# Mutations in a Nanobody Against an Addiction Module Antitoxin

The target is an addiction module antitoxin from Pseudomonadota.

Target sequence: MKLAWTRRALNDLRRIADHIAADNPTAARALVEDIRPRAMNLQRFPLIGRIGGYQDTRELVVHKNYLLTYRLRGDEVQVLQVWHAAQRRR

Starting nanobody, numbered sequentially along the chain: QVQLQESGGGLVQAGGSLRLSCAASGRIDSRYSVAWFRQTPGKEREFVAAISSSGTQTLYADSVKGRLTISRGNAKNTVSLQMNVLKPDDTAVYYCAAVRTSYNKDSEYWGQGTQVTVSS

Here is the predicted structure of the unmutated complex.
Amino acid sequence: MKLAWTRRALNDLRRIADHIAADNPTAARALVEDIRPRAMNLQRFPLIGRIGGYQDTRELVVHKNYLLTYRLRGDEVQVLQVWHAAQRRR
Amino acid sequence: QVQLQESGGGLVQAGGSLRLSCAASGRIDSRYSVAWFRQTPGKEREFVAAISSSGTQTLYADSVKGRLTISRGNAKNTVSLQMNVLKPDDTAVYYCAAVRTSYNKDSEYWGQGTQVTVSS
């Protein structure tokens, strides 16, 4: 299957990385490098995520305390959001 | 370490049926999601079907919808792919793969493949 990142999901990842990088640039880079391959597994294994809180969405834990929200549309896995588990997504 | 072995491939006439099995030789429990892929020479490996770790959710490629059924045994380390109304275009090597993800480690295992040949 194909993997697509929405603009919001990319902005989420950048915002999270920037927040961490203010105090620890090495940890911010490591986080992004850990999340990317986890998200790519969805191309082969689109059902590894749990059913999410929103209709037709799923959630995958991609790092300690970080999740992706994604959905399946035809031949595509669409990453919708990246978020910290403590922040309760809107 | 987990090793996967596909079985049930072979030669079948168009319109026929085969049942593929994916058996684990190590521990593969209900925490693994399983998918089937297929590959013809000179082409990239193509997603065919997937089943969730709980066994309650399935997904199929559009090219096989309505003809293939993925299922998972409860207490057995097996996943099956029932293939009906086979077409020559279904001729390929079929691979099963299993993945378990956690926040700090992914485990991904592949079988060696089983040949399916559909003659007209």

Every structure here is a computed model, and whether each mutation helped or hurt binding is likewise a computed prediction that no experiment has tested.

## L59N

Swapping Leu59 for asparagine is predicted to be harmless, with binding about level, so the starting design stayed the best design so far. Leu59 sits in CDR2, the second of the nanobody's three variable loops, where it rested against the target's Met1, Pro46 and Leu47. Asn59 kept Met1 and Leu47, lost Pro46 and reached the target's Leu72. Nearby, the binder's Ala50 picked up Pro46 and Ser52 picked up Leu47. These gains may have offset the loss of a greasy side chain.

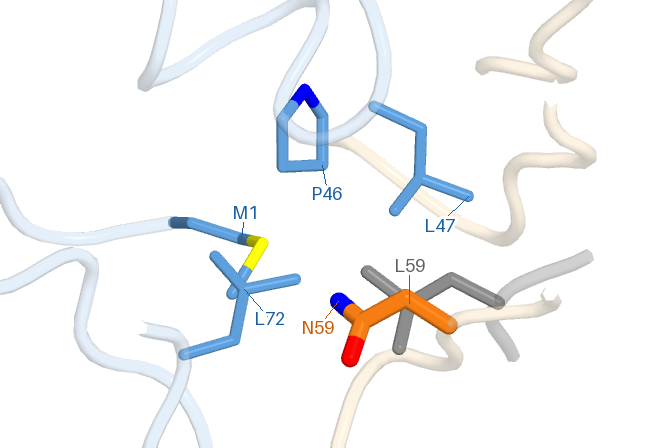
L59N in close-up, with the old side chain in gray, the new one in orange and the target's Met1, Pro46, Leu47 and Leu72 in blue. Throughout, dashed lines are the polar contacts of just the one model drawn; a bond that most other predictions lack is treated as absent in the text.

## K105D and E108W

This double mutant, with Lys105 changed to aspartate and Glu108 to tryptophan, is predicted to weaken binding severely, and it was dropped. Both residues sit in CDR3, the third variable loop. Lys105 had only grazed the target's Arg38. Glu108 had formed a salt bridge, a pairing of opposite charges, with the target's Arg44, while also lying against Phe45. The model found no reliable placement for the mutant. Tryptophan carries no charge to pair with Arg44, which may be part of the trouble, but the two mutations were not separated.

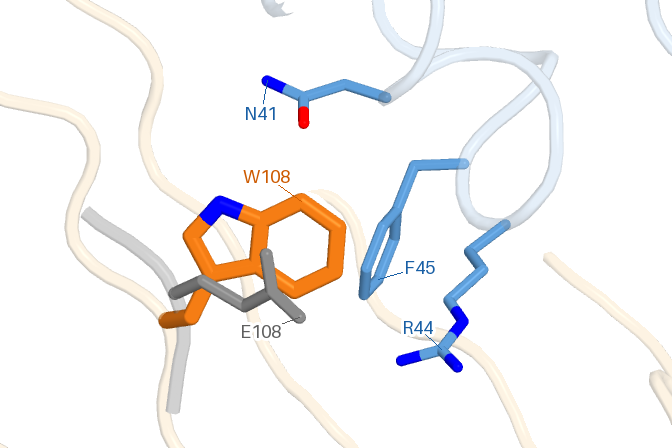
E108W in close-up, with the target's Asn41, Arg44 and Phe45.

## Y103R and E108Y

Here Tyr103 became arginine and Glu108 became tyrosine, both in CDR3. Computed binding went down sharply, and the starting design remained the best design so far. Tyr103 had leaned on the target's Lys64, while Glu108 had held its salt bridge with Arg44 and its contact with Phe45. Again the model gave no trustworthy placement, so there are no new contacts to read. The pair took away a negative charge and added a positive one opposite a target surface rich in arginine and lysine, a plausible reason for the loss. Neither mutation can be blamed alone.

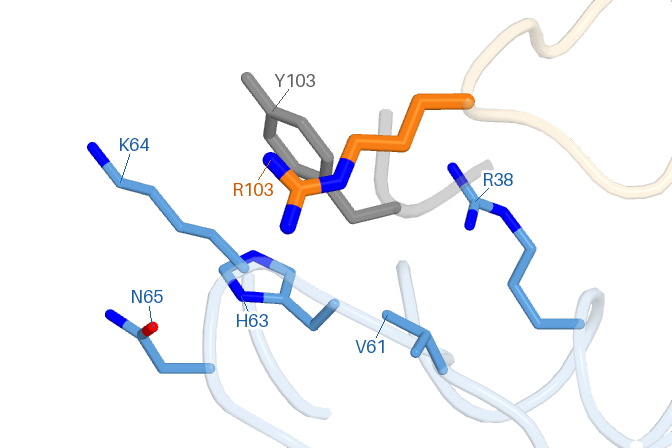
Y103R in close-up, the mutant laid onto the earlier design's pose, with the target's Arg38, Val61, His63, Lys64 and Asn65.

## A35S

Changing Ala35 to serine is predicted to strengthen binding, and the mutant became the best design so far. Residue 35 lies in CDR1, the first variable loop. The alanine had simply rested against the target's Phe45. Ser35 kept that contact and its side chain added a hydrogen bond to the backbone of the target's Arg44. The binder's Ala50 also came up against Pro46. The likely benefit is that serine is still small enough for this spot but brings a polar group that alanine lacks.

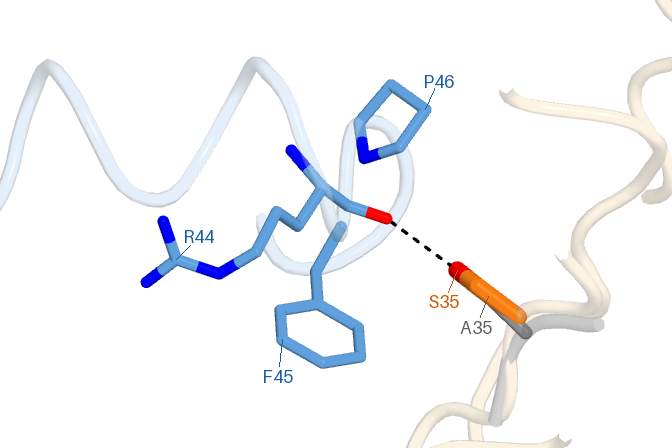
A35S in close-up, with the target's Arg44, Phe45 and Pro46.

## V99G

With Val99 replaced by glycine, the modelled interface deteriorated badly, and the mutation was not kept. Val99, in CDR3, had sat against the target's Phe45. Gly99 lost that contact and only grazed Leu47, and the whole nanobody settled in a different pose. Glycine has no side chain to offer an aromatic ring, which probably contributed, though a shifted pose makes any single contact hard to weigh.

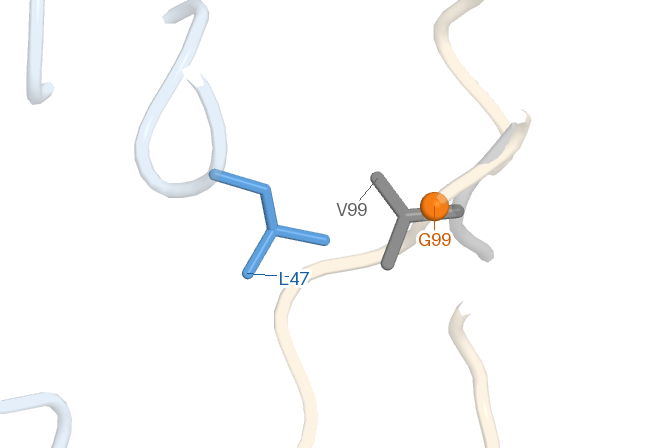
V99G in close-up, the old binder laid onto the new pose, with the target's Leu47.

## I51W

Replacing Ile51 with tryptophan is predicted to weaken binding, so the A35S design stayed in front. Ile51 is in CDR2 and made only a light touch on the target's Leu47. Trp51 did no better, despite its much larger ring system. Elsewhere, the backbone of the binder's Asn104 gained a hydrogen bond to the target's Arg38. The contacts therefore do not account for the drop. The bulk of tryptophan may have been awkward to house here, but that is only a guess.

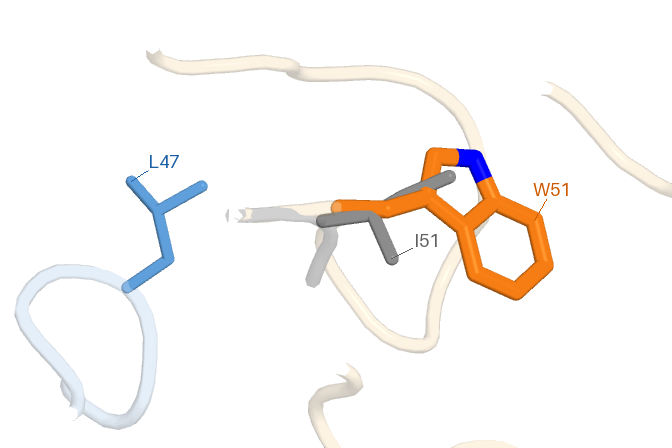
I51W in close-up, with the target's Leu47.

## D106T

Exchanging Asp106 for threonine is predicted to be harmful, and the mutant was set aside. In CDR3, Asp106 had formed a salt bridge with the target's Arg38 and a hydrogen bond to Asn41. Thr106 merely brushed both residues. Around it, the binder's Phe37 gained a contact with Phe45, but Ala50 lost Pro46 and Tyr103 lost Val61. The simplest reading is that threonine, being uncharged, could not replace aspartate's attraction to Arg38.

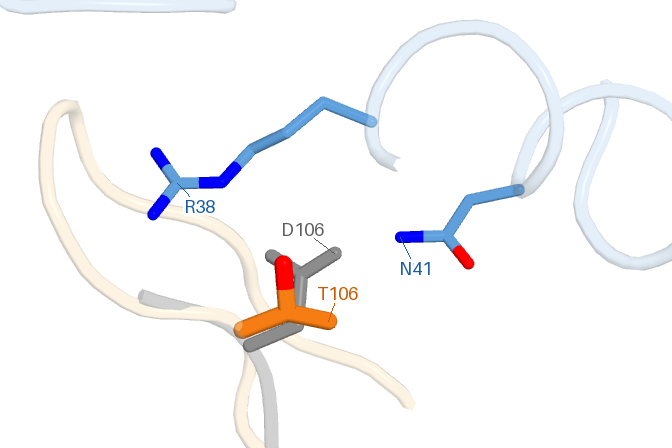
D106T in close-up, with the target's Arg38 and Asn41.

## S33V

Turning Ser33 into valine is predicted to weaken binding by a wide margin, and the A35S design was still the best design so far. Ser33, in CDR1, had lightly touched the target's Phe45, Leu47 and Ile48. No dependable pose emerged for the mutant, so its contacts cannot be compared. Valine looks like a natural partner for such greasy neighbors, yet it is bulkier than serine and has no hydroxyl group. Either difference could matter, and the model does not show which.

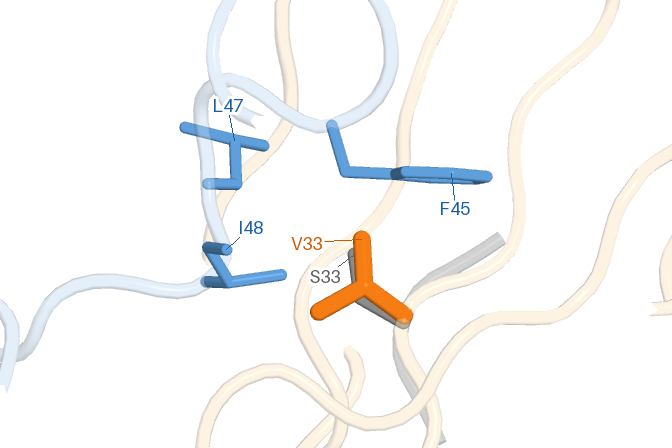
S33V in close-up, the mutant laid onto the earlier design's pose, with the target's Phe45, Leu47 and Ile48.

## V99A

Shortening Val99 to alanine is predicted to be helpful, and this mutant, which also carried A35S, became the best design so far. Ala99 still rested against the target's Phe45, as Val99 had. The binder's Ser33 now sat firmly against Ile48, while Asp106 lost its hydrogen bond to Asn41. A small side chain seems to suit position 99: alanine kept the contact with the ring that glycine had lost, while taking up less room than valine.

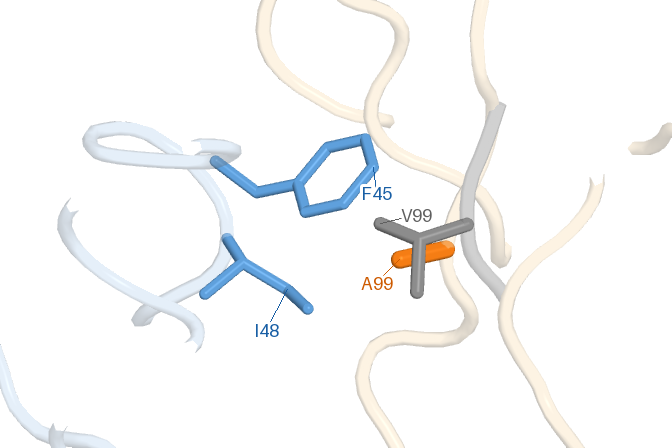
V99A in close-up, with the target's Phe45 and Ile48.

## T101N and S107D

In this double mutant, Thr101 became asparagine and Ser107 became aspartate, both in CDR3. The modelled interface improved, and both mutations were carried forward. Thr101 had rested against the target's Ile48. Asn101 kept that contact, added Leu60, and used its side chain to hydrogen-bond with the backbone of Glu59 and Val61, on a strand of the target. The backbone of the binder's Ser102 also gained a hydrogen bond to Arg38. Residue 107 had no lasting contact before or after. The new contacts point toward asparagine's polar side chain as the source of the gain, but S107D was never tested apart from it.

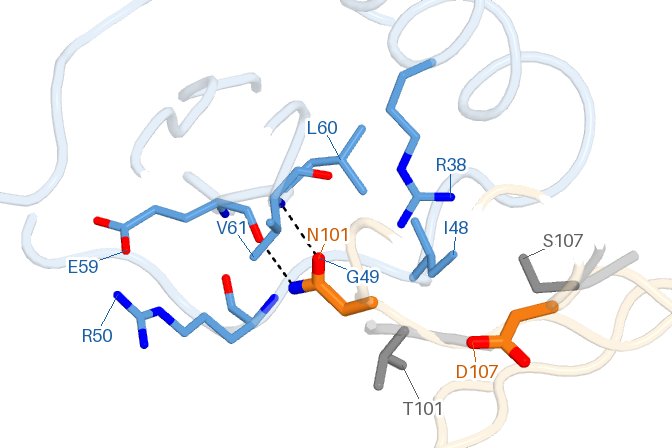
T101N and S107D in close-up, with the target's Arg38, Ile48, Gly49, Arg50, Glu59, Leu60 and Val61.

## S102T

Replacing Ser102 with threonine left computed binding essentially unchanged, so the mutation was not adopted. This CDR3 residue met the target through its backbone, which hydrogen-bonded to Arg38, and Thr102 kept that bond. Because the contact did not depend on the side chain, one extra methyl group probably had little to alter.

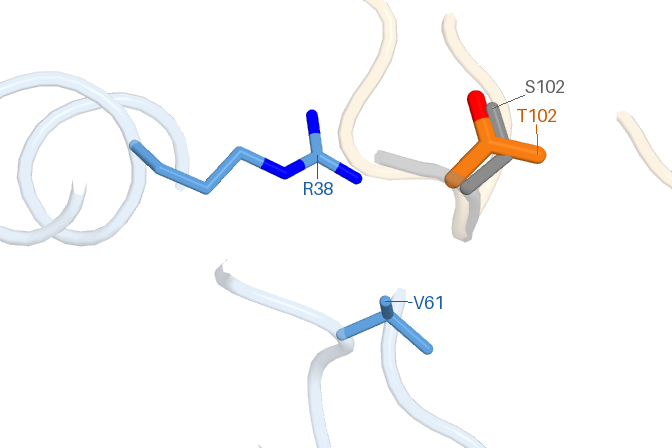
S102T in close-up, with the target's Arg38 and Val61.

## T58S

Trimming Thr58 to serine is predicted to be harmless, and the best design so far did not change. Thr58, in CDR2, made slight contact with the target's Leu47, and so did Ser58. The two side chains are alike except for a methyl group, so a level result fits such a marginal contact.

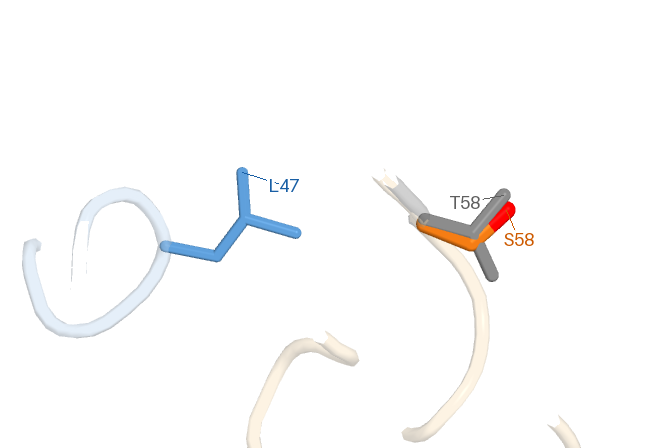
T58S in close-up, with the target's Leu47.

## Y103P

Putting proline in place of Tyr103 neither strengthened nor weakened the predicted binding to any real degree, and tyrosine was retained. In the best design so far, Tyr103 lay against the target's His63 and Lys64. Pro103 gave up both, settling against Val61 instead, with a backbone hydrogen bond to Arg38. One set of contacts seems to have stood in for the other.

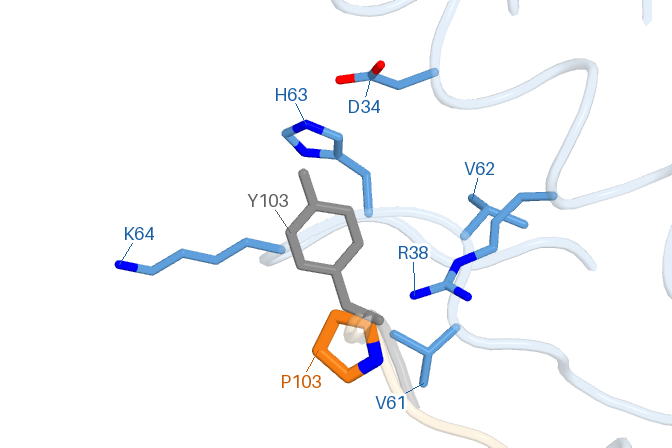
Y103P in close-up, with the target's Asp34, Arg38, Val61, Val62, His63 and Lys64.

## Y103Q

With glutamine at position 103, computed binding again held about level, and the mutant was not carried forward. Gln103 kept the contact with the target's Lys64 but lost the one with His63. An aromatic ring therefore does not appear essential here, perhaps because this contact contributes little overall.

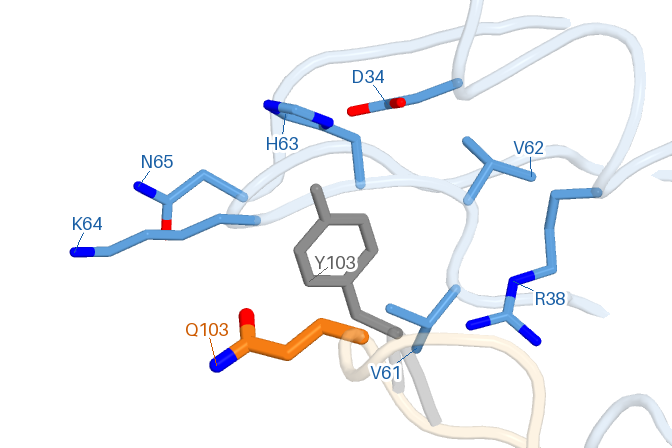
Y103Q in close-up, with the target's Asp34, Arg38, Val61, Val62, His63, Lys64 and Asn65.

## Q57V

Replacing Gln57 with valine is predicted to make no meaningful difference, so glutamine stayed. In CDR2, Gln57 had hydrogen-bonded to the target's Arg58. Val57 could not do so and rested against Leu47 instead. A polar contact was exchanged for a greasy one, and the two seem to have roughly balanced.

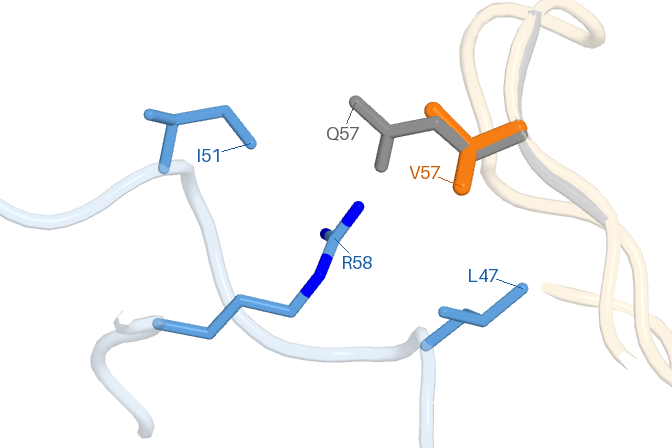
Q57V in close-up, with the target's Leu47, Ile51 and Arg58.

## L59T

Changing Leu59 to threonine is predicted to be harmless, and it did not displace the best design so far. Leu59 had touched the target's Met1, Pro46 and Leu47. Thr59 held on to Leu47 and added Leu72, but lost the other two. As with asparagine earlier, a smaller, more polar side chain was tolerated, which suggests that this edge of the interface is forgiving.

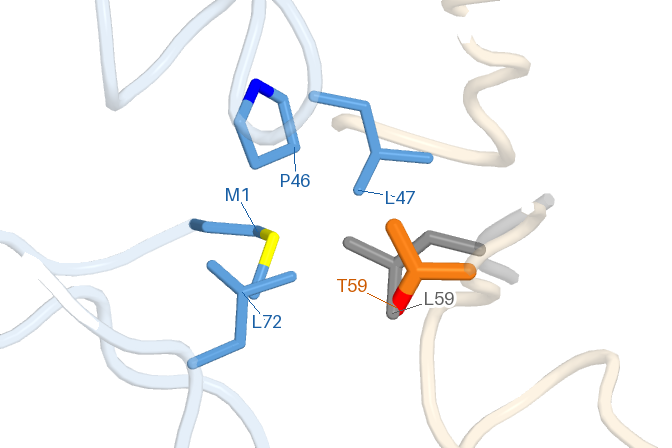
L59T in close-up, with the target's Met1, Pro46, Leu47 and Leu72.

## N104D

Converting Asn104 to aspartate left predicted binding about where it was, and asparagine was kept. In the best design so far, this CDR3 residue had no lasting contact with the target, and Asp104 gained none. The added negative charge had no direct partner, in keeping with the flat result.

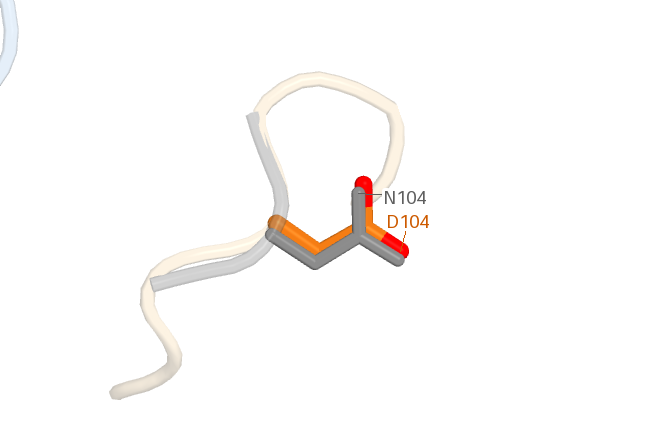
N104D in close-up, with no target residue close enough to be drawn.

## The final design

The overall best design carries A35S, V99A, T101N and S107D, and is predicted to bind far more strongly than the starting nanobody.

Final nanobody sequence: QVQLQESGGGLVQAGGSLRLSCAASGRIDSRYSVSWFRQTPGKEREFVAAISSSGTQTLYADSVKGRLTISRGNAKNTVSLQMNVLKPDDTAVYYCAAARNSYNKDDEYWGQGTQVTVSS

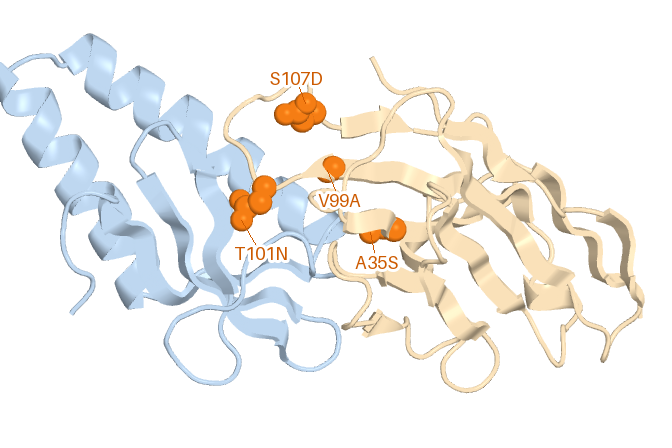
The whole final complex, with the target in pale blue, the binder in pale orange and the side chains that differ from the start as orange spheres.

## What this target wants from a binder

The predictions favor small side chains around the target's Phe45. At binder position 35, serine did better than alanine, keeping the contact with the ring and adding a hydrogen bond to the backbone of Arg44. At position 99, alanine beat valine, while glycine was far worse. Position 33 favored serine over valine, and tryptophan at position 51 was unfavorable.

The target's arginines appear to call for acidic partners. Glu108 pairs with Arg44, and both double mutants that removed it fared far worse, though each carried a second mutation. Asp106 paired with Arg38 in an earlier design, where threonine was worse, but that contact is not among those of the final model, so its present role is less certain.

At position 101, a side chain able to hydrogen-bond with the backbone of Glu59 and Val61 looks valuable, with the caveat that asparagine arrived together with Asp107.

Positions 57, 58, 59, 102, 103 and 104 tolerated the single changes tried, leaving room to adjust other properties. That freedom has limits: arginine at 103 was tried only alongside the loss of Glu108, so its own effect is unknown. Overall, the predictions favor keeping Glu108, using small residues near Phe45, and avoiding bulk at positions 33 and 51.